# Designing a minibinder for the antitoxin YwqK

How can a small helical protein grip a surface where charged side chains lie among aromatic rings, spread over strands and loops? Charged groups give up water on burial and need partners in return, while rings need close-fitting neighbours. This is the problem posed by YwqK, the antitoxin of the Nocardiopsis YwqJK toxin-antitoxin module.

Target sequence (possibly one domain of the protein): MNEEGLDYNYDENLTLYKGSPFTGQAVERNSKGNIVELATYKKGIEHGLQKSWHPEGDIKSEGFTNSGIACGVWKSWFPNGQISEETEFDASGNRIYLRQWNISGEITREEYFHERLAPPITPEEQ

Starting binder, 94 residues: MREEARRRILELLREFIEEEKRDLGVEDYEFTEEEIEEFLDIIITRAVEYLARTSGFDPSRPEELDPEDFAFYLKLFLARMLYRFYKRNVERRR

Modelled complex:
């Protein structure tokens, strides 16, 4: 029984510490004891910096949440350090922009969901 | 449309689970079909709540859930939720 650890209340969708909503930062470790995740909470909800690592210690993902909502630029990386994904969220958590790469660094997907970030599509600026 | 979206999401979830198990160091644990269905219900609930808060998704219209958009937001939380679900199921079996 994990009374000193964090637990997740699936019915309320909250992260708890000894039965109460947790505020602070927590790390998760894999079976070898290496840190693989850092999460920041406010009153049991993800709020602030969120990070994860590959088992060997290289950064895997990084981004911020605001009251459980992804915000700002989120990035992910392959174990070799090559960026694998970049997603920008607006303040309401909507995707603005998505870009994905393969492990060789070639772009494999790119989508713009917000007009400010879209490539120019109007040649009449001529 | 929810049942079809559910099946599609389940296909994506199985792929993600195997990938995340490897990263979490629990890849020798095999979830039962019942456990996978339970985890899917948890993930769908979380994602619907997320989308309702963020994109103006109307939770009274669950048939409008796009599996590809849903699966994308799923990745934001999958590793943490999977590891917690794994730990709960290991404790149940003891």

Every structure and binding effect described here is a computational prediction, not a measurement. Each candidate carries binder mutations and is compared with the incumbent, the best design so far. Its mutations are carried forward only if it beats the incumbent.

## 1. Tyr50Met + Thr54Glu

What is the expected effect of Tyr50Met + Thr54Glu on binding?

Result: Binding is expected to diminish greatly. In helix 2, binder Tyr50 rests against target Gly68 and Ile69 and hydrogen-bonds to the backbone of target Ala70, while binder Thr54 contacts target Ile69 and Gly93. The candidate has no reliable placement. Losing the hydroxyl or putting charge beside a nonpolar patch could each be responsible.

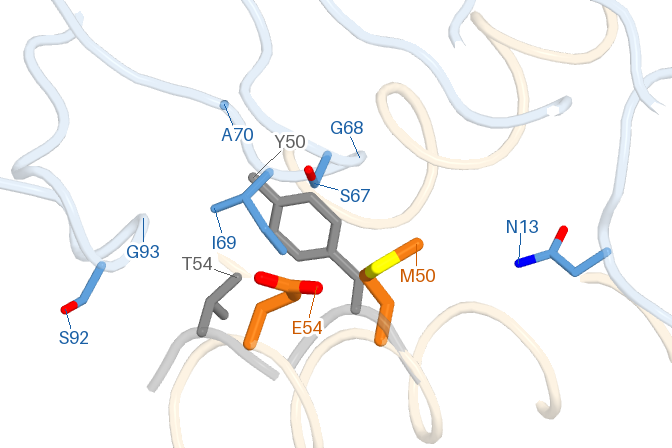
Tyr50Met + Thr54Glu overlaid on the earlier pose near target Gly68, Ile69 and Ala70, with old side chains gray, new ones orange and target residues blue. Dashes in these pictures mark polar contacts in a single prediction; the description keeps to bonds found in a majority of the models.

## 2. Asn89Asp

Does Asn89Asp sacrifice binding strength?

Result: Yes, predicted strength falls. Binder Asn89, in helix 4, has no lasting contact with the target, yet with aspartate the binding arrangement becomes uncertain. The contacts do not explain this.

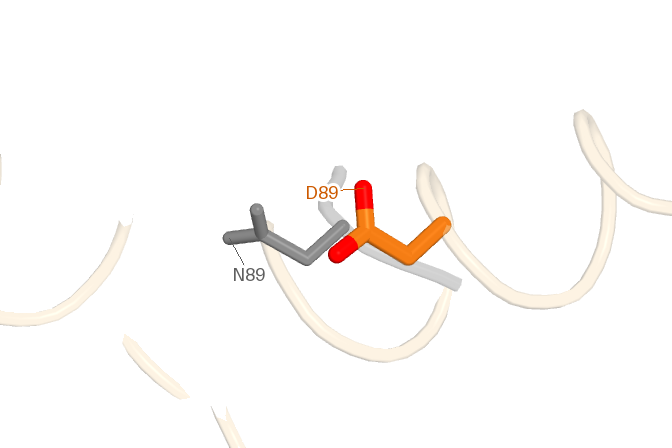
Asn89Asp, with no target residue close enough to draw.

## 3. Asp23Glu + Ser55Asp

True or false: relative to the incumbent, Asp23Glu + Ser55Asp would favor binding.

Result: False; it is predicted to disfavor binding strongly. Binder Asp23, in helix 1, lies against target Pro55 and forms a salt bridge with target Lys60. Binder Ser55, in helix 2, only grazes target Asn94. No dependable complex emerges. Glutamate keeps the charge but reaches farther, and the new aspartate adds charge at the rim; either might disturb the fit.

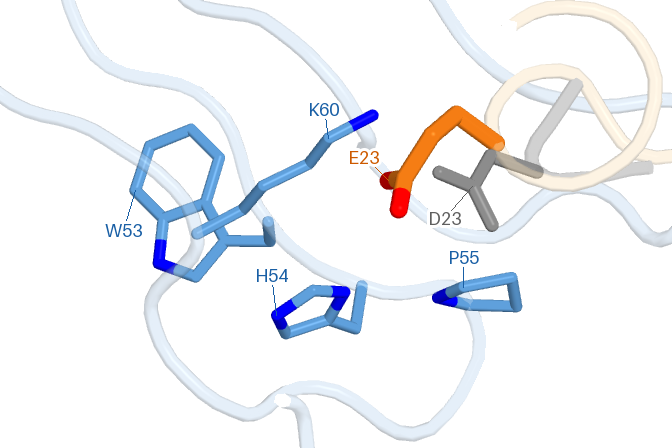
Asp23Glu overlaid on the earlier pose near target Pro55 and Lys60.

## 4. Phe16Leu

Might the Phe16Leu candidate be expected to bind more poorly?

Result: No; predicted binding is similar. Neither side chain at this helix 1 position touches the target consistently, which probably explains the tolerance. Elsewhere, binder Arg46 gains a hydrogen bond to target Tyr8, without a clear benefit. Phe16 stays.

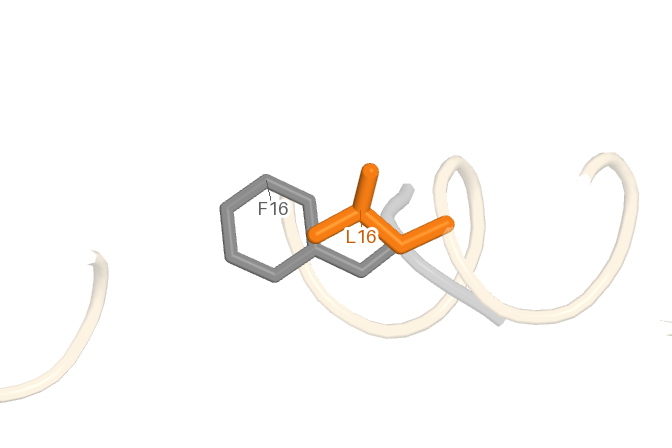
Phe16Leu, with no target residue near enough to show.

## 5. Arg46Thr + Tyr50Ile

True or false: Arg46Thr + Tyr50Ile would outperform the incumbent in binding.

Result: False; it is predicted to underperform by a wide margin. Binder Arg46, in helix 2, lies along target Asn13, hydrogen-bonds to it and pairs with target Glu46. Threonine lacks that reach and charge, and isoleucine cannot make binder Tyr50's hydrogen bond. The candidate finds no convincing position, and the two effects cannot be separated.

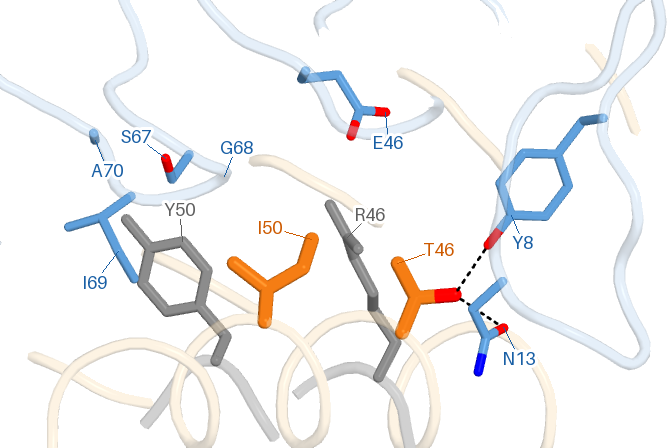
Arg46Thr + Tyr50Ile near target Asn13, Glu46, Ile69 and Ala70.

## 6. Phe72His + Phe77Tyr

How is Phe72His + Phe77Tyr expected to affect binding?

Result: It is expected to weaken binding. Binder Phe72, in helix 3, nestles among target Glu85, Phe89, Arg95 and Leu98, and binder Phe77, at the start of helix 4, meets target Glu46. Both replacement rings are more polar and may be costlier to bury, but the candidate's placement is too uncertain to check.

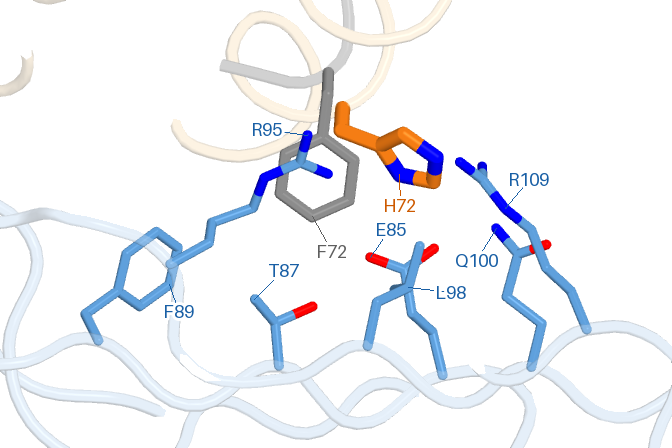
Phe72His near target Glu85, Phe89, Arg95 and Leu98.

## 7. Arg84Asp

Does Arg84Asp give up binding strength?

Result: Yes, a large loss is predicted. Binder Arg84, in helix 4, leans on target Tyr8 and hydrogen-bonds to target Thr15 and Tyr41. With aspartate, no trustworthy complex is found. This short acid probably cannot reach those partners, and its charge may be unwelcome on an acidic face.

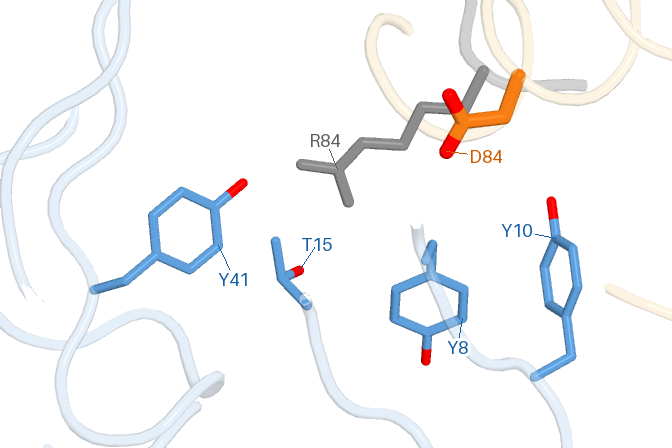
Arg84Asp near target Tyr8, Thr15 and Tyr41.

## 8. Tyr50Glu + Arg53His

True or false: compared with the incumbent, Tyr50Glu + Arg53His would favor binding.

Result: False; modelled binding is poorer. Binder Tyr50 and Arg53, a turn apart in helix 2, both cover target Ile69. A carboxylate and a shorter polar ring plausibly shield that hydrocarbon less well, though the candidate's docking is unresolved.

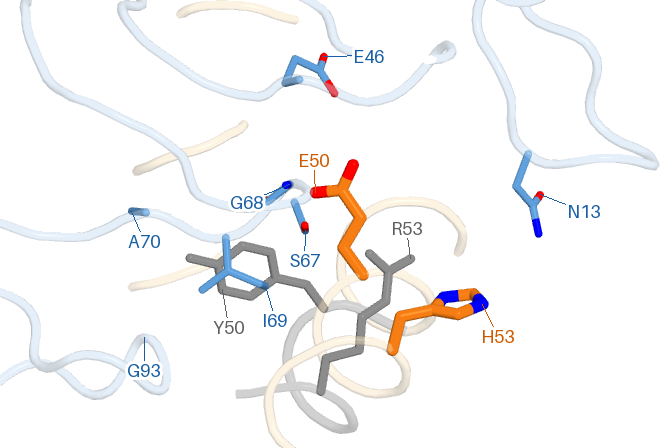
Tyr50Glu + Arg53His near target Gly68, Ile69 and Ala70.

## 9. Arg80Val + Phe85Tyr

Should Arg80Val + Phe85Tyr be expected to bind more poorly?

Result: Yes, much poorer binding is expected. In helix 4, binder Arg80 forms salt bridges with target Glu37 and Glu46, contacts target Ala39 and hydrogen-bonds to target Tyr41. Binder Phe85 just brushes target Tyr10. The candidate settles nowhere reliably. Valine cannot supply arginine's polar bonds, a likely cost, although the added tyrosine hydroxyl may also matter.

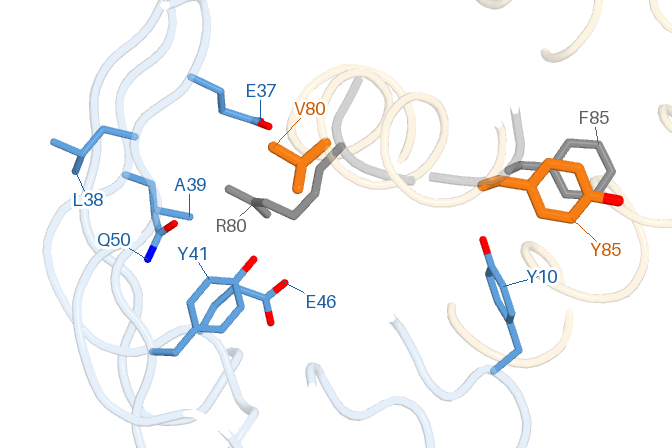
Arg80Val + Phe85Tyr overlaid on the earlier pose near target Tyr10, Glu37, Tyr41 and Glu46.

## 10. Glu20Ser

True or false: the Glu20Ser candidate would outperform the incumbent.

Result: False; it is predicted to underperform. Binder Glu20, in helix 1, forms a salt bridge with target Lys60. Serine is short and neutral, and leaves the complex poorly defined, suggesting that this lysine benefits from acidic partners.

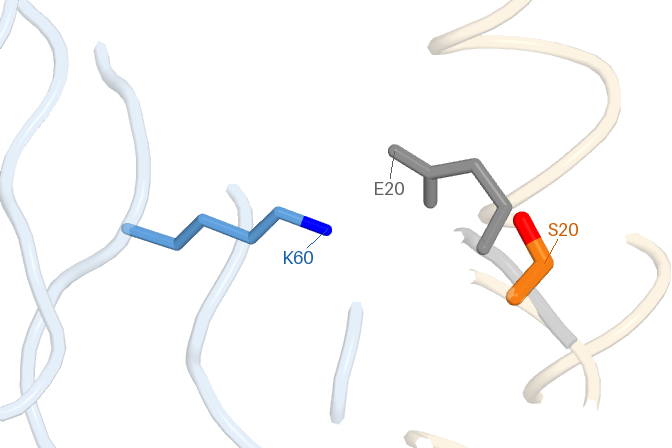
Glu20Ser overlaid on the earlier pose near target Lys60.

## 11. Phe85Tyr + Arg88Trp

What should Phe85Tyr + Arg88Trp do to binding?

Result: It is expected to diminish binding sharply. Binder Arg88, in helix 4, lies against target Tyr10, which binder Phe85 only skims. No credible arrangement is found for the candidate. Tryptophan trades a flexible cation for a rigid, bulky ring that may not fit, but its effect is entangled with the tyrosine's.

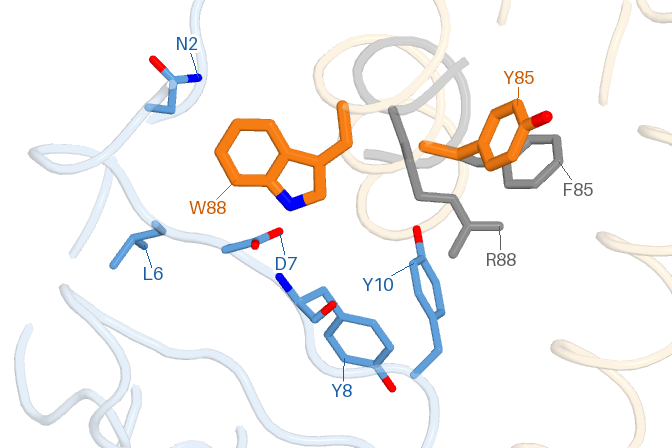
Phe85Tyr + Arg88Trp overlaid on the earlier pose near target Tyr8 and Tyr10.

## 12. Tyr50Trp + Arg84Tyr

Is binding strength sacrificed by Tyr50Trp + Arg84Tyr?

Result: Yes, computed strength drops, and the binder's position becomes doubtful. Tryptophan lacks the hydroxyl that binder Tyr50 can offer the backbone of target Ala70. Tyrosine may not reproduce binder Arg84's hydrogen bonds to target Thr15 and Tyr41. Bulk and bonding potential alone seem insufficient for this pair.

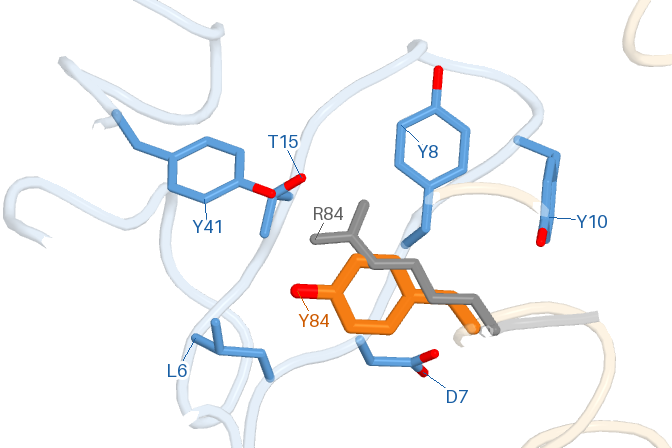
Arg84Tyr near target Tyr8, Thr15 and Tyr41.

## 13. Arg46His + Arg80Tyr

True or false: relative to the incumbent, Arg46His + Arg80Tyr would favor binding.

Result: False; it is predicted to disfavor binding heavily. Both binder arginines pair with target Glu46, and binder Arg80 also pairs with target Glu37. Mostly neutral histidine and neutral tyrosine probably leave these acids uncompensated, although no firm structure is available to confirm it.

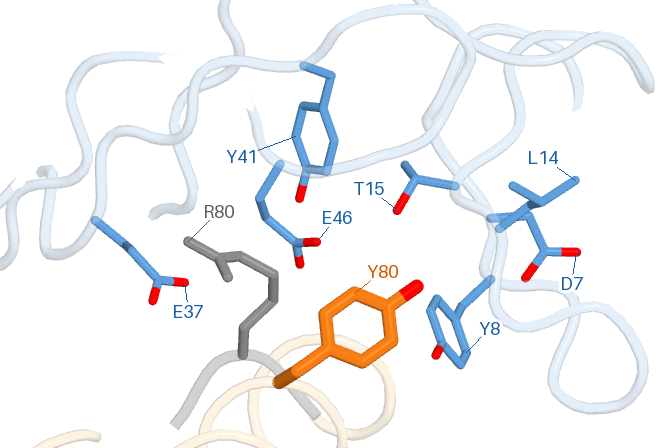
Arg80Tyr overlaid on the earlier pose near target Glu37, Tyr41 and Glu46.

## 14. Leu24Ser + Arg46Leu

Might Leu24Ser + Arg46Leu be expected to bind more weakly?

Result: Yes, far weaker binding is expected. Binder Leu24, in helix 1, lightly touches target Asn30, Ser31 and Val36, and serine offers less nonpolar surface. Leucine cannot make binder Arg46's polar bonds to target Asn13 and Glu46. The docking is unreliable, as with every Arg46 replacement so far, though each has had a companion mutation.

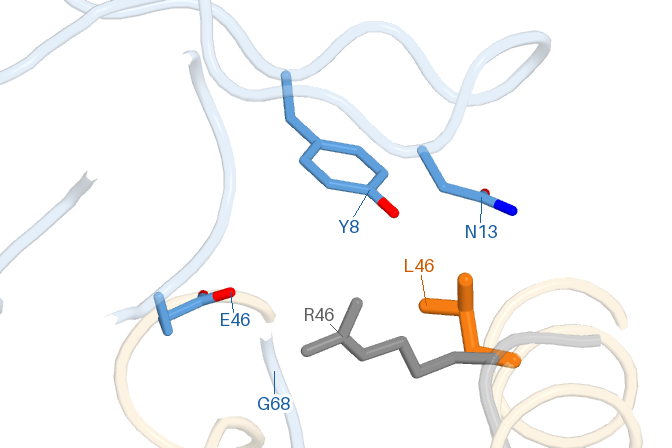
Arg46Leu near target Tyr8, Asn13 and Glu46.

## 15. Arg80Ile

True or false: Arg80Ile would outperform the incumbent in binding.

Result: False; it is predicted to fall far behind, with no settled binding mode. Isoleucine cannot replace binder Arg80's bonds to target Glu37, Glu46 and Tyr41. This mutation isolates the position and, in agreement with the valine and tyrosine candidates, suggests that this acidic patch needs a long cation.

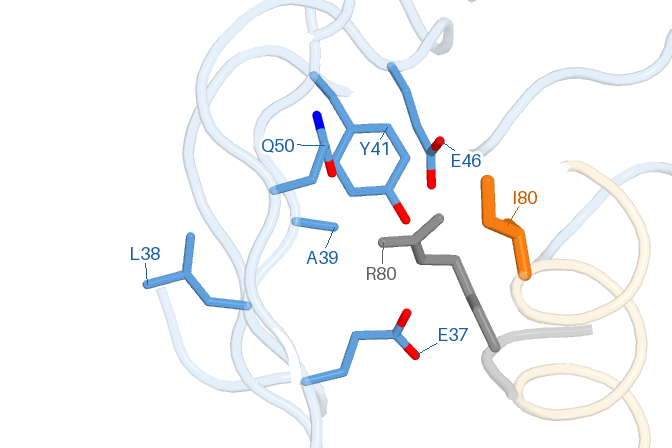
Arg80Ile near target Glu37, Ala39, Tyr41 and Glu46.

## 16. Ile42Glu + Arg88Val

What effect on binding is expected from Ile42Glu + Arg88Val?

Result: A steep decline is expected. Binder Ile42 in helix 2 and Arg88 in helix 4 both press against target Tyr10. The candidate cannot be placed with confidence. Glutamate brings negative charge to the ring and valine shortens the reach toward it, so either could spoil the contact.

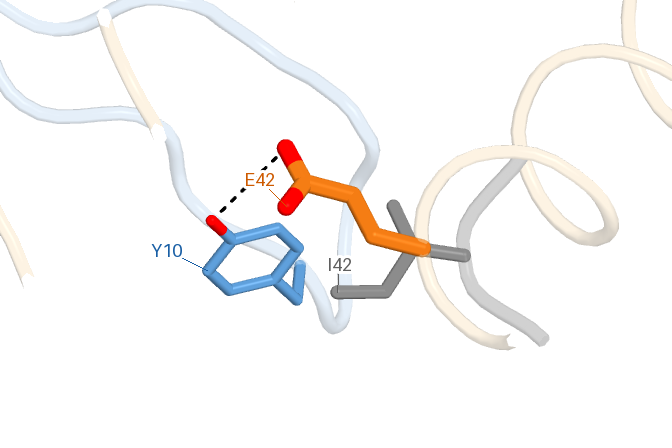
Ile42Glu beside target Tyr10.

## 17. Phe77Pro + Tyr86Phe

Does Phe77Pro + Tyr86Phe sacrifice binding strength?

Result: No, predicted strength improves greatly. This candidate becomes the incumbent, and both mutations are carried forward. Where binder Phe77 meets target Glu46, Pro77 sits against target Gln50 and Trp74. Proline suits the start of a helix and often stacks well on tryptophan. Binder Tyr86, also in helix 4, has no persistent contact, whereas Phe86 hydrogen-bonds through its backbone to target Tyr10.

The binder also shifts on the target, which probably enables that backbone bond. Binder Glu19 takes over from Glu20 in pairing with target Lys60, binder Leu24 meets target Glu28, and binder Arg46 hydrogen-bonds to target Tyr8. Binder Asp23 leaves target Pro55, and binder Leu76 leaves target Trp74. Neither mutation can be credited alone.

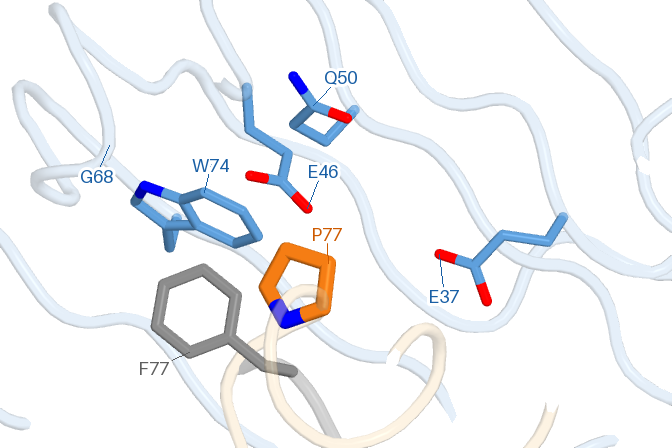
Phe77Pro near target Glu46, Gln50 and Trp74.

## 18. Lys75Arg + Met81Arg

True or false: relative to the incumbent, Lys75Arg + Met81Arg would favor binding.

Result: False; predicted binding is about the same, and neither mutation is kept. At binder position 75, in helix 3, either cation pairs with target Glu85. In helix 4, binder Met81 touches target Glu3, while Arg81 forms salt bridges with target Glu37 and Glu46, contacts target Ala39 and hydrogen-bonds to target Gln50. The extra bonds bring no clear gain, perhaps because burying the charge offsets them or because Lys75Arg carries a cost.

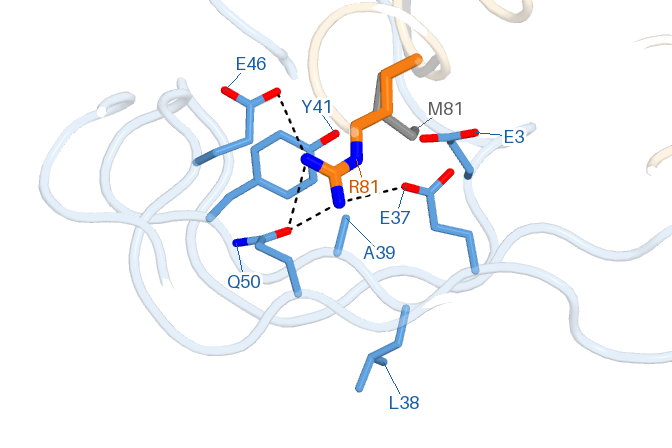
Met81Arg near target Glu3, Glu37, Glu46 and Gln50.

## 19. Met81Lys

Might the Met81Lys candidate be expected to bind more poorly?

Result: No; it is predicted to bind better, and it becomes the incumbent. In place of binder Met81's contact with target Glu3, Lys81 lies along target Tyr8, Tyr41 and Glu46 and forms a salt bridge with that glutamate. Binder Arg84 also gains a salt bridge to target Glu28, and binder Phe85 and Arg88 meet target Glu3. Since the arginine candidate only ties, the benefit may come from combining charge with a slim chain that fits against the rings.

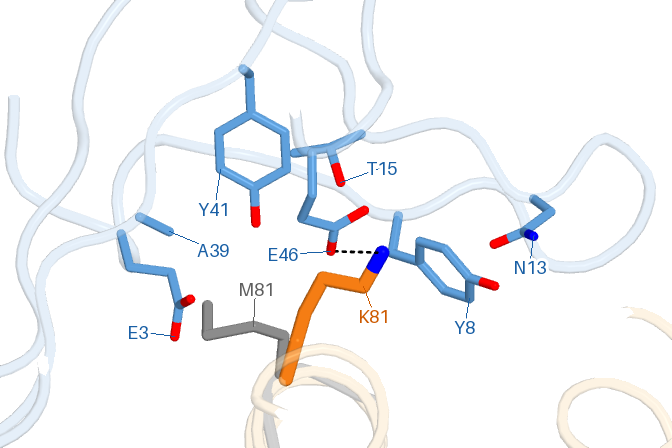
Met81Lys near target Tyr8, Tyr41 and Glu46.

## The resulting design

The best design carries Phe77Pro + Met81Lys + Tyr86Phe. It is predicted to bind far better than the starting binder, with a confidently modelled interface.

Its sequence: MREEARRRILELLREFIEEEKRDLGVEDYEFTEEEIEEFLDIIITRAVEYLARTSGFDPSRPEELDPEDFAFYLKLPLARKLYRFFKRNVERRR

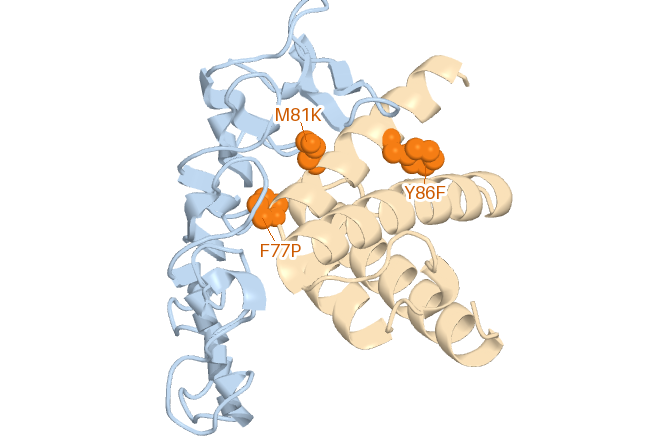
The whole complex, with the target pale blue, the binder pale orange and side chains that differ from the start as orange spheres.

## What this target wants from a binder

The predictions favor long cations along binder helix 4. Arg80 pairs with target Glu37, Lys81 with target Glu46, and Arg84 and Arg88 with target Glu3 and Glu28, with Arg84 also reaching target Glu37. Single mutations support positions 80, 81 and 84 most directly. Proline at 77, against target Trp74, is favored together with phenylalanine at 86.

Elsewhere, the models favor keeping nonpolar cover, mostly on evidence from paired mutations: binder Ile42 on target Tyr10, binder Phe85 on target Tyr8, binder Phe72 on target Phe89, and binder Tyr50, Arg53 and Thr54 around target Ile69. Binder Arg46 and Tyr50 add hydrogen bonds to the target backbone. Binder Glu19 and Asp23 supply acids for target Lys60, and binder Lys75 a cation for target Glu85.

The predictions disfavor uncharged side chains at binder position 80, aspartate at 84 or 89 and, in the starting pose, serine at 20. They also argue, less directly, against replacing binder Arg46 or Tyr50 and against putting acids over the target's nonpolar patches. Added salt bridges do not guarantee better predicted binding; the favored side chains appear to match both the charge and the shape of their surroundings.